Mutating an antibody Fv against a Streptomyces gas vesicle protein

The target was a gas vesicle protein from Streptomyces: MIGFVGWVLRRVVAEAERVYYDPATVQGELKALEEQLTSGLVDEAEFDRREDELLDRLAEVRRRNDGNGTA

The starting antibody had these variable domains: VH: EVQLVQSGAEVKKPGESLKISCKGSGYDFETLYDGWVRQMPGKGLEWMGVIFDLTSIIRYSPSFQGQVTISADKSISTAYLQWSSLKASDTAMYYCARYGRYRRSGSKRKRKYVWGKGTTVTVSS VL: QSVLTQPPSASGTPGQRVTISCSGSSSNIGRQSVYWYQQLPGTAPKLFIYRNDQRSSGVPDRFSGSKSGTSASLAISGLRSEDEADYYCAAQDFNLKSMVFGTGTKVTVL

A model of the two together, with the target as the first chain:
């Protein structure tokens, strides 16, 4: 029972990490953020803060996609 | 240092097509955005539009939507502005302006704002 | 008419303080960062102030920006002959979904 629950949770966490670090996910969030900036919905300071998070994720996506998960 | 090199002055006739360029060199930016600005003789600055390098999103000012095409070639760090059919009223100076974001190892990201020196476009019969 | 309105000119003698206003609305300055550009005669614009009040690298500290409500101001203290130029404000506008420049102010040093 506990072993099955642990197995399920590891699968859910693995899938969540795969989606979070998918290049298409990060690109989609960047596009949305850029459209908010040019539409005047966010200012540059907020854009930069949110962009920093996305660029950090993109750098990690590149690291994971090189097949070197030593981190 | 970061530099934007714009293509040379152009003298054209109404109805001709034109594509001008803005090539960047220097820094390896993580992300950059290239904007185009028109300045008609003796007049102020007018924002035309922007292209985001990472996503290829393009946003035009309403006055320029459908009047010009903004594009880029990321592989050579070059942005373009083009007309399919020039008018005499397109006679102006055209500037490119680049925002770039970069980071040296372990530090906060920095920004760089760079303007090209402009491309003069003259359209006359 | 123009979304961001500036006085067409401003002047002062060397050493004086000159201010340049930029009048906008809630769709631009009221919700967005203000930028200021200096354009010396025959040259490309140069960003002097970003994010309302931050000086670009190499810009003297006698240049300062501020914003209140739907208006912004550029102040030049200790005016010098090299400050004679055109100055433009700029901000993103929500209704136009575009950056807009102000009408421009020519600063003359008497």
């Amino acid at each position: 029972m506990i072993g099955f629950v642990g197995w399920v949770l590891r699968r859910v966490v693995a899938e969540a990490e795969r989606v979070y670090y998918d290049p298409a996910t990060v690109q989609g969030e960047l596009k949305a953020l850029e459209e908010q900036l040019t539409s005047g919905l966010v200012d540059e300071a907020e854009f930069d803060r949110r962009e920093d998070e996305l660029l950090d994720r993109l750098a990690e996506v590149r690291r994971r996609n090189d097949g070197n998960g030593t981190a | 240092e970061v530099q934007l090199v714009q293509s040379g002055a152009e003298v054209k006739k109404p109805g001709e097509s034109l594509k001008i360029s803005c090539k960047g060199s220097g820094y390896d930016f993580e992300t950059l955005y290239d904007g185009w600005v028109r300045q008609m003789p003796g007049k102020g600055l007018e924002w035309m539009g922007v292209i985001f390098d990472l996503t290829s999103i393009i946003r035009y000012s309403p006055s320029f939507q459908g009047q010009v095409t903004i594009s880029a070639d990321k592989s050579i760090s070059t942005a373009y502005l083009q007309w399919s059919s020039l008018k005499a009223s397109d006679t102006a100076m055209y500037y490119c302006a680049r925002y770039g974001r970069y980071r040296r190892s372990g530090s906060k990201r920095k920004r760089k704002y760079v303007w090209g020196k402009g491309t003069t476009v003259t359209v006359s019969s | 008419q123009s979304v961001l309105t500036q006085p067409p000119s401003a002047s002062g003698t060397p050493g004086q303080r000159v201010t340049i206003s930029c009048s906008g609305s809630s769709s631009n300055i009221g919700r967005q960062s203000v930028y200021w550009y200096q354009q010396l005669p025959g040259t490309a614009p140069k960003l002097f102030i970003y994010r309302n009040d931050q000086r670009s690298s190499g810009v003297p500290d006698r240049f300062s920006g501020s914003k209140s409500g739907t208006s912004a101001s550029l102040a030049i203290s200790g005016l010098r002959s090299e400050d004679e130029a055109d100055y433009y404000c700029a901000a993103q506008d929500f209704n136009l979904k575009s950056m807009v420049f102000g009408t421009g102010t020519k600063v003359t040093v008497l």

Antibody residues are marked HC (heavy chain) or LC (light chain) and numbered sequentially along each chain; unmarked residues are the target's. The site comprised two helical stretches, the second rich in acidic residues, joined by a loop from G40 to D43. Every structure and every effect on binding came from computer prediction rather than experiment.

Trial 1. We began with HC T55->K and LC S33->H. The threonine lay against L30 and K31 and hydrogen-bonded to E34, while the serine grazed D43 and E44. The predicted effect was strongly negative. No reliable binding arrangement emerged, so contacts could not explain it, although a lysine beside K31 might suffer crowding and repulsion.

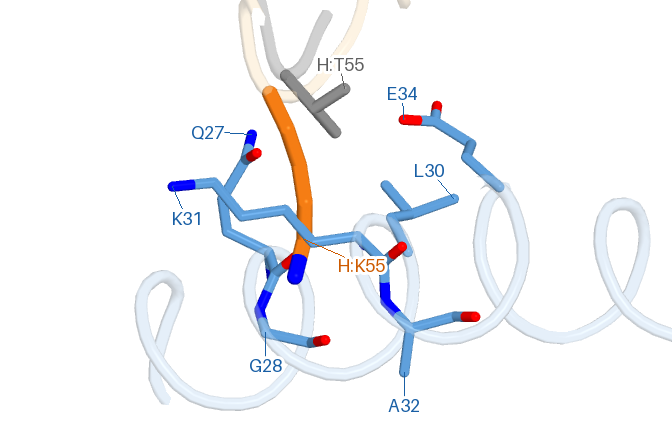
HC T55->K overlaid on the earlier design's pose near L30, K31 and E34, with the old side chain gray, the new one orange and target residues blue. These views use one predicted model apiece and draw its polar contacts as dashes; the description keeps to bonds found in a majority of the models.

Trial 2. HC F52->W enlarged a ring touching E34, L37 and T38, and HC T55->S trimmed the threonine bonded to E34. Predicted binding was essentially unchanged. The serine lost contact, but the tryptophan covered L30, K31 and E34, perhaps standing in for the threonine.

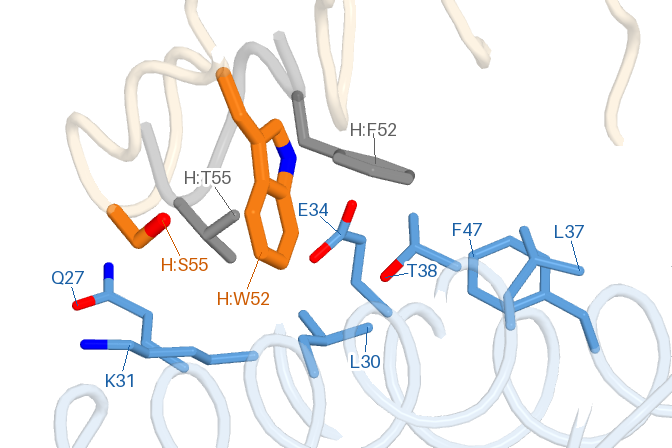
HC F52->W and HC T55->S near L30, K31, E34, L37 and T38.

Trial 3. HC T55->N was paired with LC Q32->Y, whose glutamine had bonded to the backbone of G40 and V42. This was a poorer predicted binder. The asparagine only brushed E34 and T38, and the tyrosine kept the G40 bond but lost V42. Either loss could have mattered.

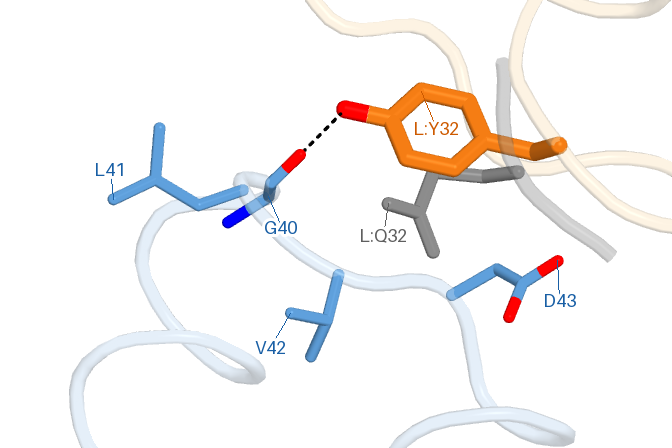
LC Q32->Y beside G40, L41, V42 and D43.

Trial 4. HC I57->W replaced an isoleucine resting on K31, and HC Y113->H a tyrosine bonded to E44. Together they were predicted to diminish binding. The tryptophan added E34, but the histidine lost E44, and HC F52 left L37 and T38. The bulky ring may have displaced its neighbors.

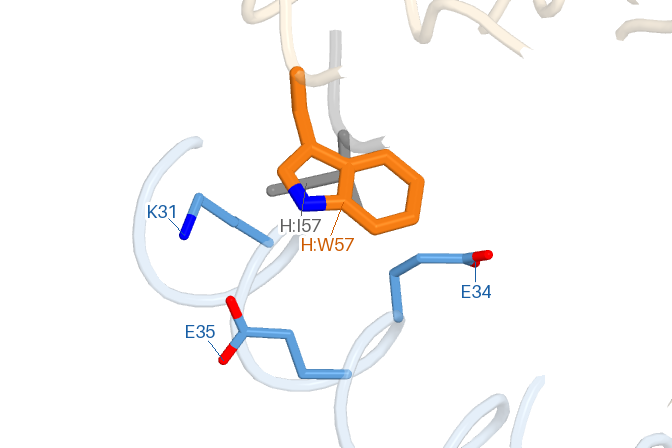
HC I57->W near K31, E34 and E35.

Trial 5. HC T31->S altered a contact with L55, and LC Q92->L removed a glutamine bonded to the T38 backbone. The pair was predicted to boost binding and became the current lead. The serine kept L55 and gained a hydrogen bond to E51, while the leucine met L37. Both matches made chemical sense, hydroxyl with carboxylate and leucine with leucine, but neither was tested alone.

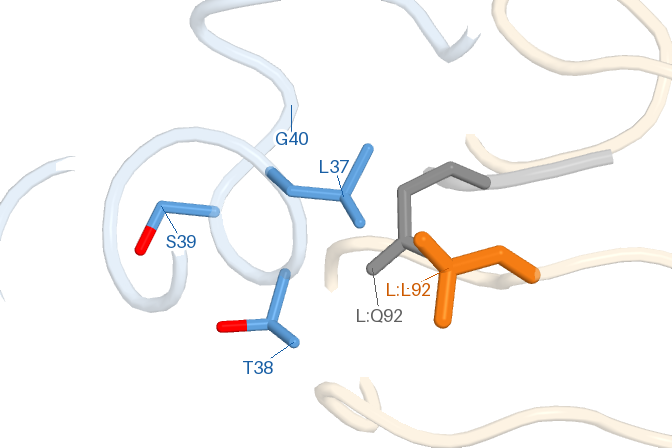
LC Q92->L near L37, T38, S39 and G40.

Trial 6. Next came HC I57->L, at the K31 contact, and LC S33->E, whose serine by now bonded to E44. The predicted effect was positive, and both mutations joined the current lead. The leucine spread across K31, E34 and E35, probably using their nonpolar stems. The glutamate lay against E44 despite their like charges, so better leucine packing was the more plausible, though unproven, explanation.

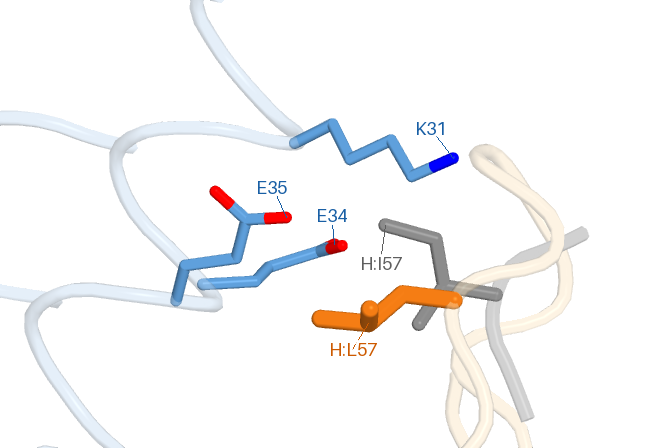
HC I57->L alongside K31, E34 and E35.

Trial 7. HC Y33->S changed a residue that no longer held a stable contact, and LC F94->V shrank a ring lying over S39 and G40. The pair was predicted to be harmless but no help, so the current lead stayed. The valine scarcely reached those residues, suggesting that the ring was dispensable.

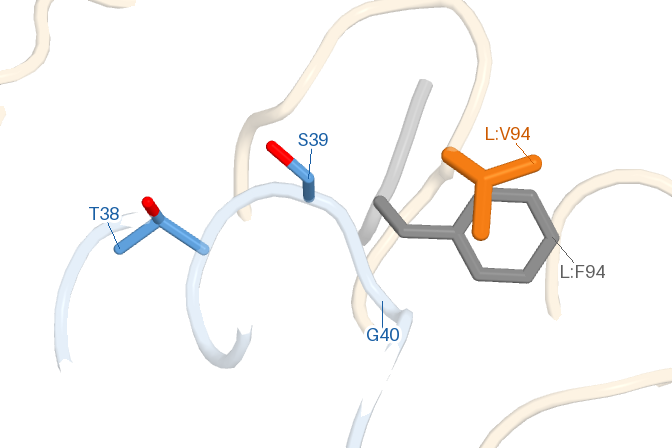
LC F94->V near T38, S39 and G40.

Trial 8. HC S56->G and HC G106->N changed positions with no persistent hold on the target. Predicted binding stayed level. Neither replacement engaged the target, which probably explained the indifference.

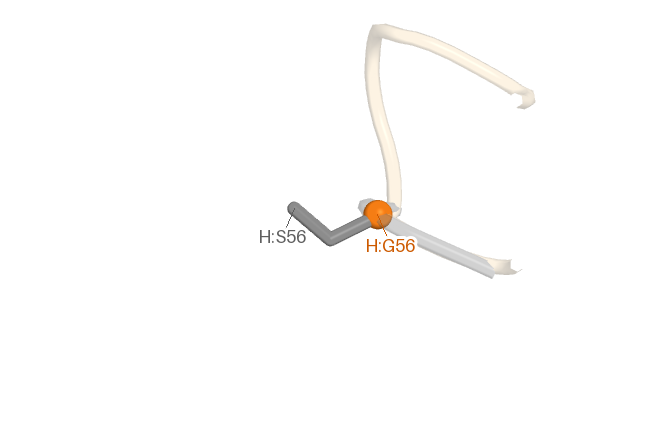
HC S56->G, with no target residue near enough to draw.

Trial 9. LC S56->P replaced a serine outside the interface, and LC K97->R a lysine touching T38. The predicted effect was neutral. The proline stayed out of contact and the arginine skimmed T38 and S39, neither of which offered it a countercharge.

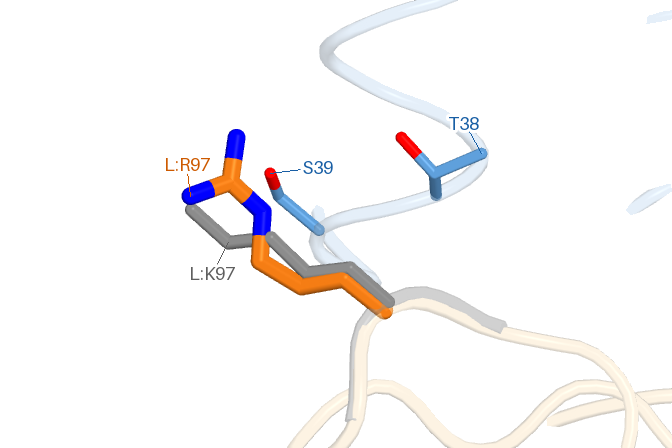
LC K97->R near T38 and S39.

Trial 10. HC R59->I removed an arginine hydrogen-bonded to T38, and LC L92->I reshaped the contact with L37. This was a far poorer predicted binder, with no trustworthy placement on the target. Isoleucine could not supply the arginine's bond, and its early branch might have fitted L37 badly, but the cause remained uncertain.

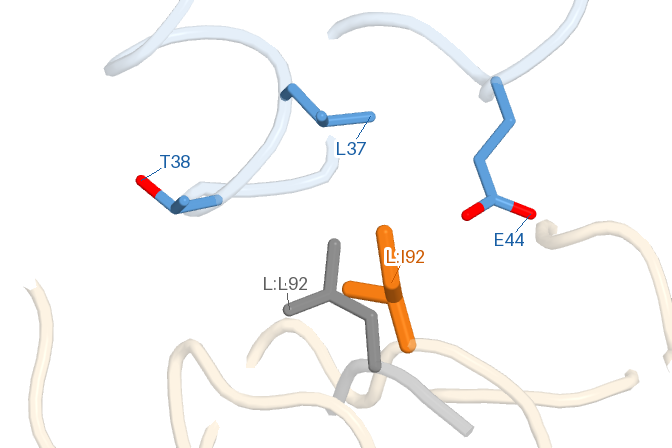
LC L92->I near L37, T38 and E44.

Trial 11. HC L54->I changed a residue touching L30, with a backbone bond to Q27, while LC Y35->P removed a hydrogen bond to E44. Predicted binding hardly moved. The isoleucine reached both L30 and L58, and the proline lost contact. Extra hydrophobic packing may have offset a modest loss.

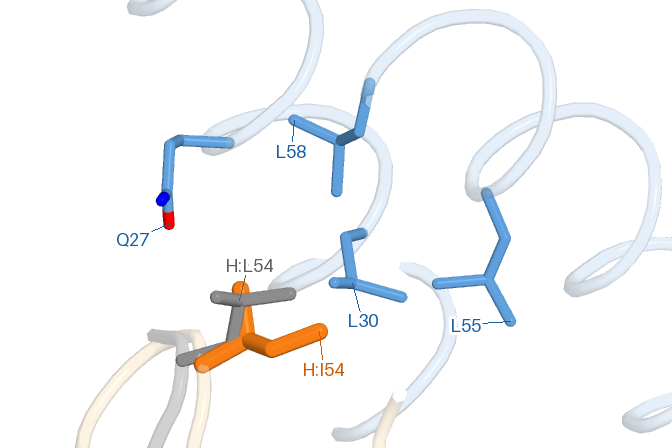
HC L54->I among Q27, L30, L55 and L58.

Trial 12. HC S31->P replaced the serine contacting E51 and L55, and LC R31->P an arginine by then bonded to the backbone of G40 and L41. The mutations were predicted to be very harmful. The HC proline disengaged, and the LC proline merely grazed D43. Proline donates no hydrogen bonds and may also have distorted either antibody loop.

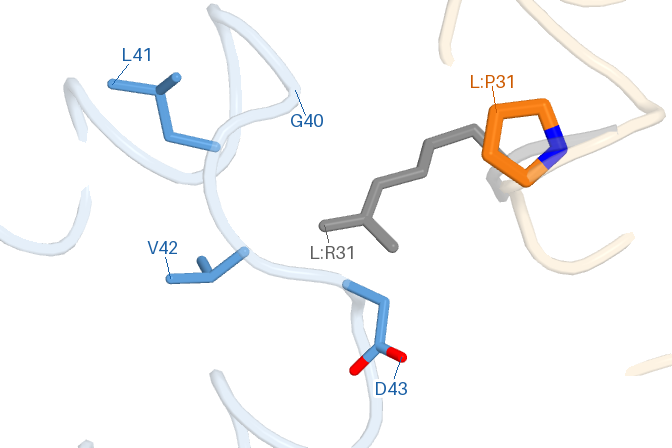
LC R31->P beside G40, L41, V42 and D43.

Trial 13. LC R31->H revisited that backbone-binding arginine, alongside LC F94->R at the S39 and G40 contact. The result was neither a better nor a poorer predicted binder. The histidine lost contact and the new arginine touched G40. The LC R31 bonds therefore seemed expendable, pointing to HC S31 or proline's rigidity in the previous trial.

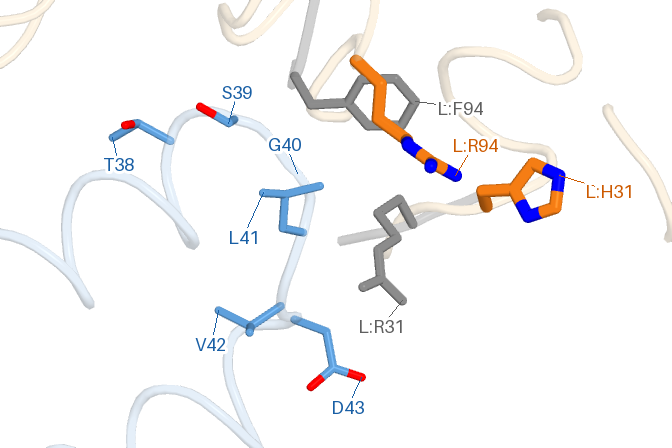
LC F94->R and LC R31->H along the stretch from T38 to D43.

Trial 14. HC E30->Y changed a contact with L55. HC R109->Y removed an arginine that also touched L55, formed salt bridges with D52 and D56, and bonded to the D52 backbone. Predicted binding diminished sharply. HC Y30 hardly met L55, while HC Y109 touched D52 and L55 and hydrogen-bonded to D56. A neutral ring was probably a poor substitute for positive charge here.

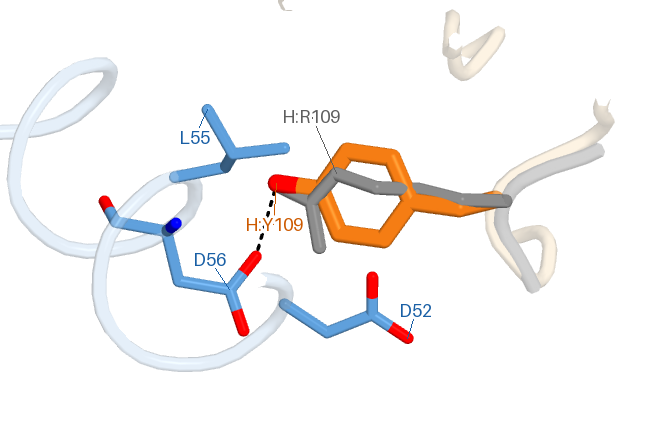
HC R109->Y near D52, L55 and D56.

Trial 15. HC S31->K lengthened the residue contacting E51 and L55, and LC L92->S shortened the one against L37. The predicted effect was negative. The lysine formed salt bridges with E34 and E51, but the serine lost L37, and HC R59 lost its T38 bond. The new charge pairs apparently could not compensate.

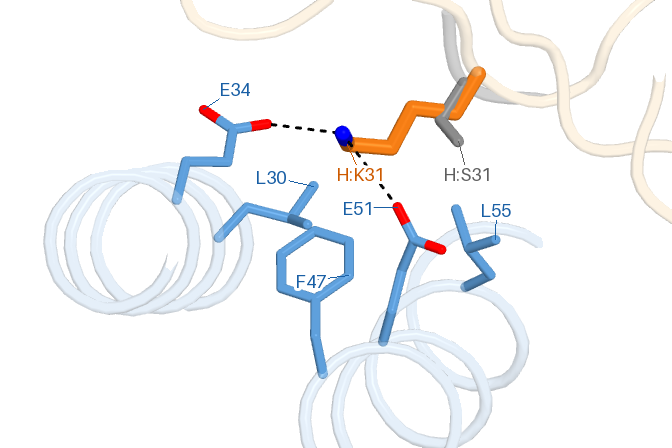
HC S31->K among L30, E34, F47, E51 and L55.

Trial 16. HC R59->M and HC R109->K replaced the arginine bonded to T38 and the one bridging D52 and D56. The pair was predicted to diminish binding greatly. The methionine touched T38 without bonding, and the lysine kept only D56. HC S31 also lost E51 and L55. Arginine's broad, hydrogen-bonding tip may have mattered beyond its charge, though neither position was isolated.

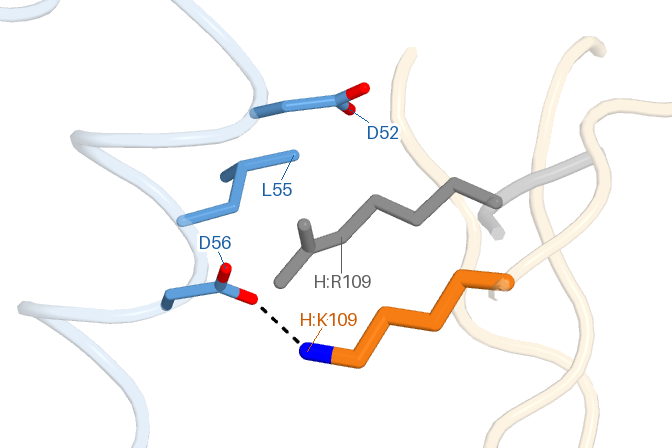
HC R109->K near D52, L55 and D56.

The best design was the one from trial 6, carrying HC T31->S, HC I57->L, LC S33->E and LC Q92->L. It was a far better predicted binder than the start, with a moderately confident modelled interface.

Its sequence was: VH: EVQLVQSGAEVKKPGESLKISCKGSGYDFESLYDGWVRQMPGKGLEWMGVIFDLTSLIRYSPSFQGQVTISADKSISTAYLQWSSLKASDTAMYYCARYGRYRRSGSKRKRKYVWGKGTTVTVSS VL: QSVLTQPPSASGTPGQRVTISCSGSSSNIGRQEVYWYQQLPGTAPKLFIYRNDQRSSGVPDRFSGSKSGTSASLAISGLRSEDEADYYCAALDFNLKSMVFGTGTKVTVL

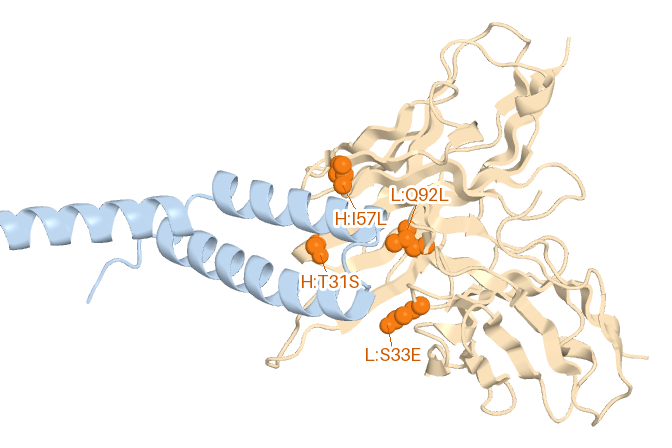
The whole final complex, target pale blue and antibody pale orange, with side chains that differ from the start as orange spheres.

What did this target want? Mutations always came in pairs, so the positional lessons are inferences. The predictions favored arginines facing the acidic helix: HC R109 at D52 and D56, supported by the unvaried HC R101, HC R103 and HC R111. A small hydroxyl at HC 31 suited E51. Along the other helix, they favored arginine at HC 59 for T38, leucine at LC 92 for L37, leucine at HC 57 across K31, E34 and E35, and a small residue, such as threonine, at HC 55. HC 52 accepted either aromatic tried and HC 54 either aliphatic residue, while LC 94 and LC 97 were forgiving.

The predictions argued against replacing HC R59 or HC R109, enlarging HC 55, trading away LC L92, or putting prolines at HC 31 and LC 31 together. Extra salt bridges alone did not ensure better predicted binding.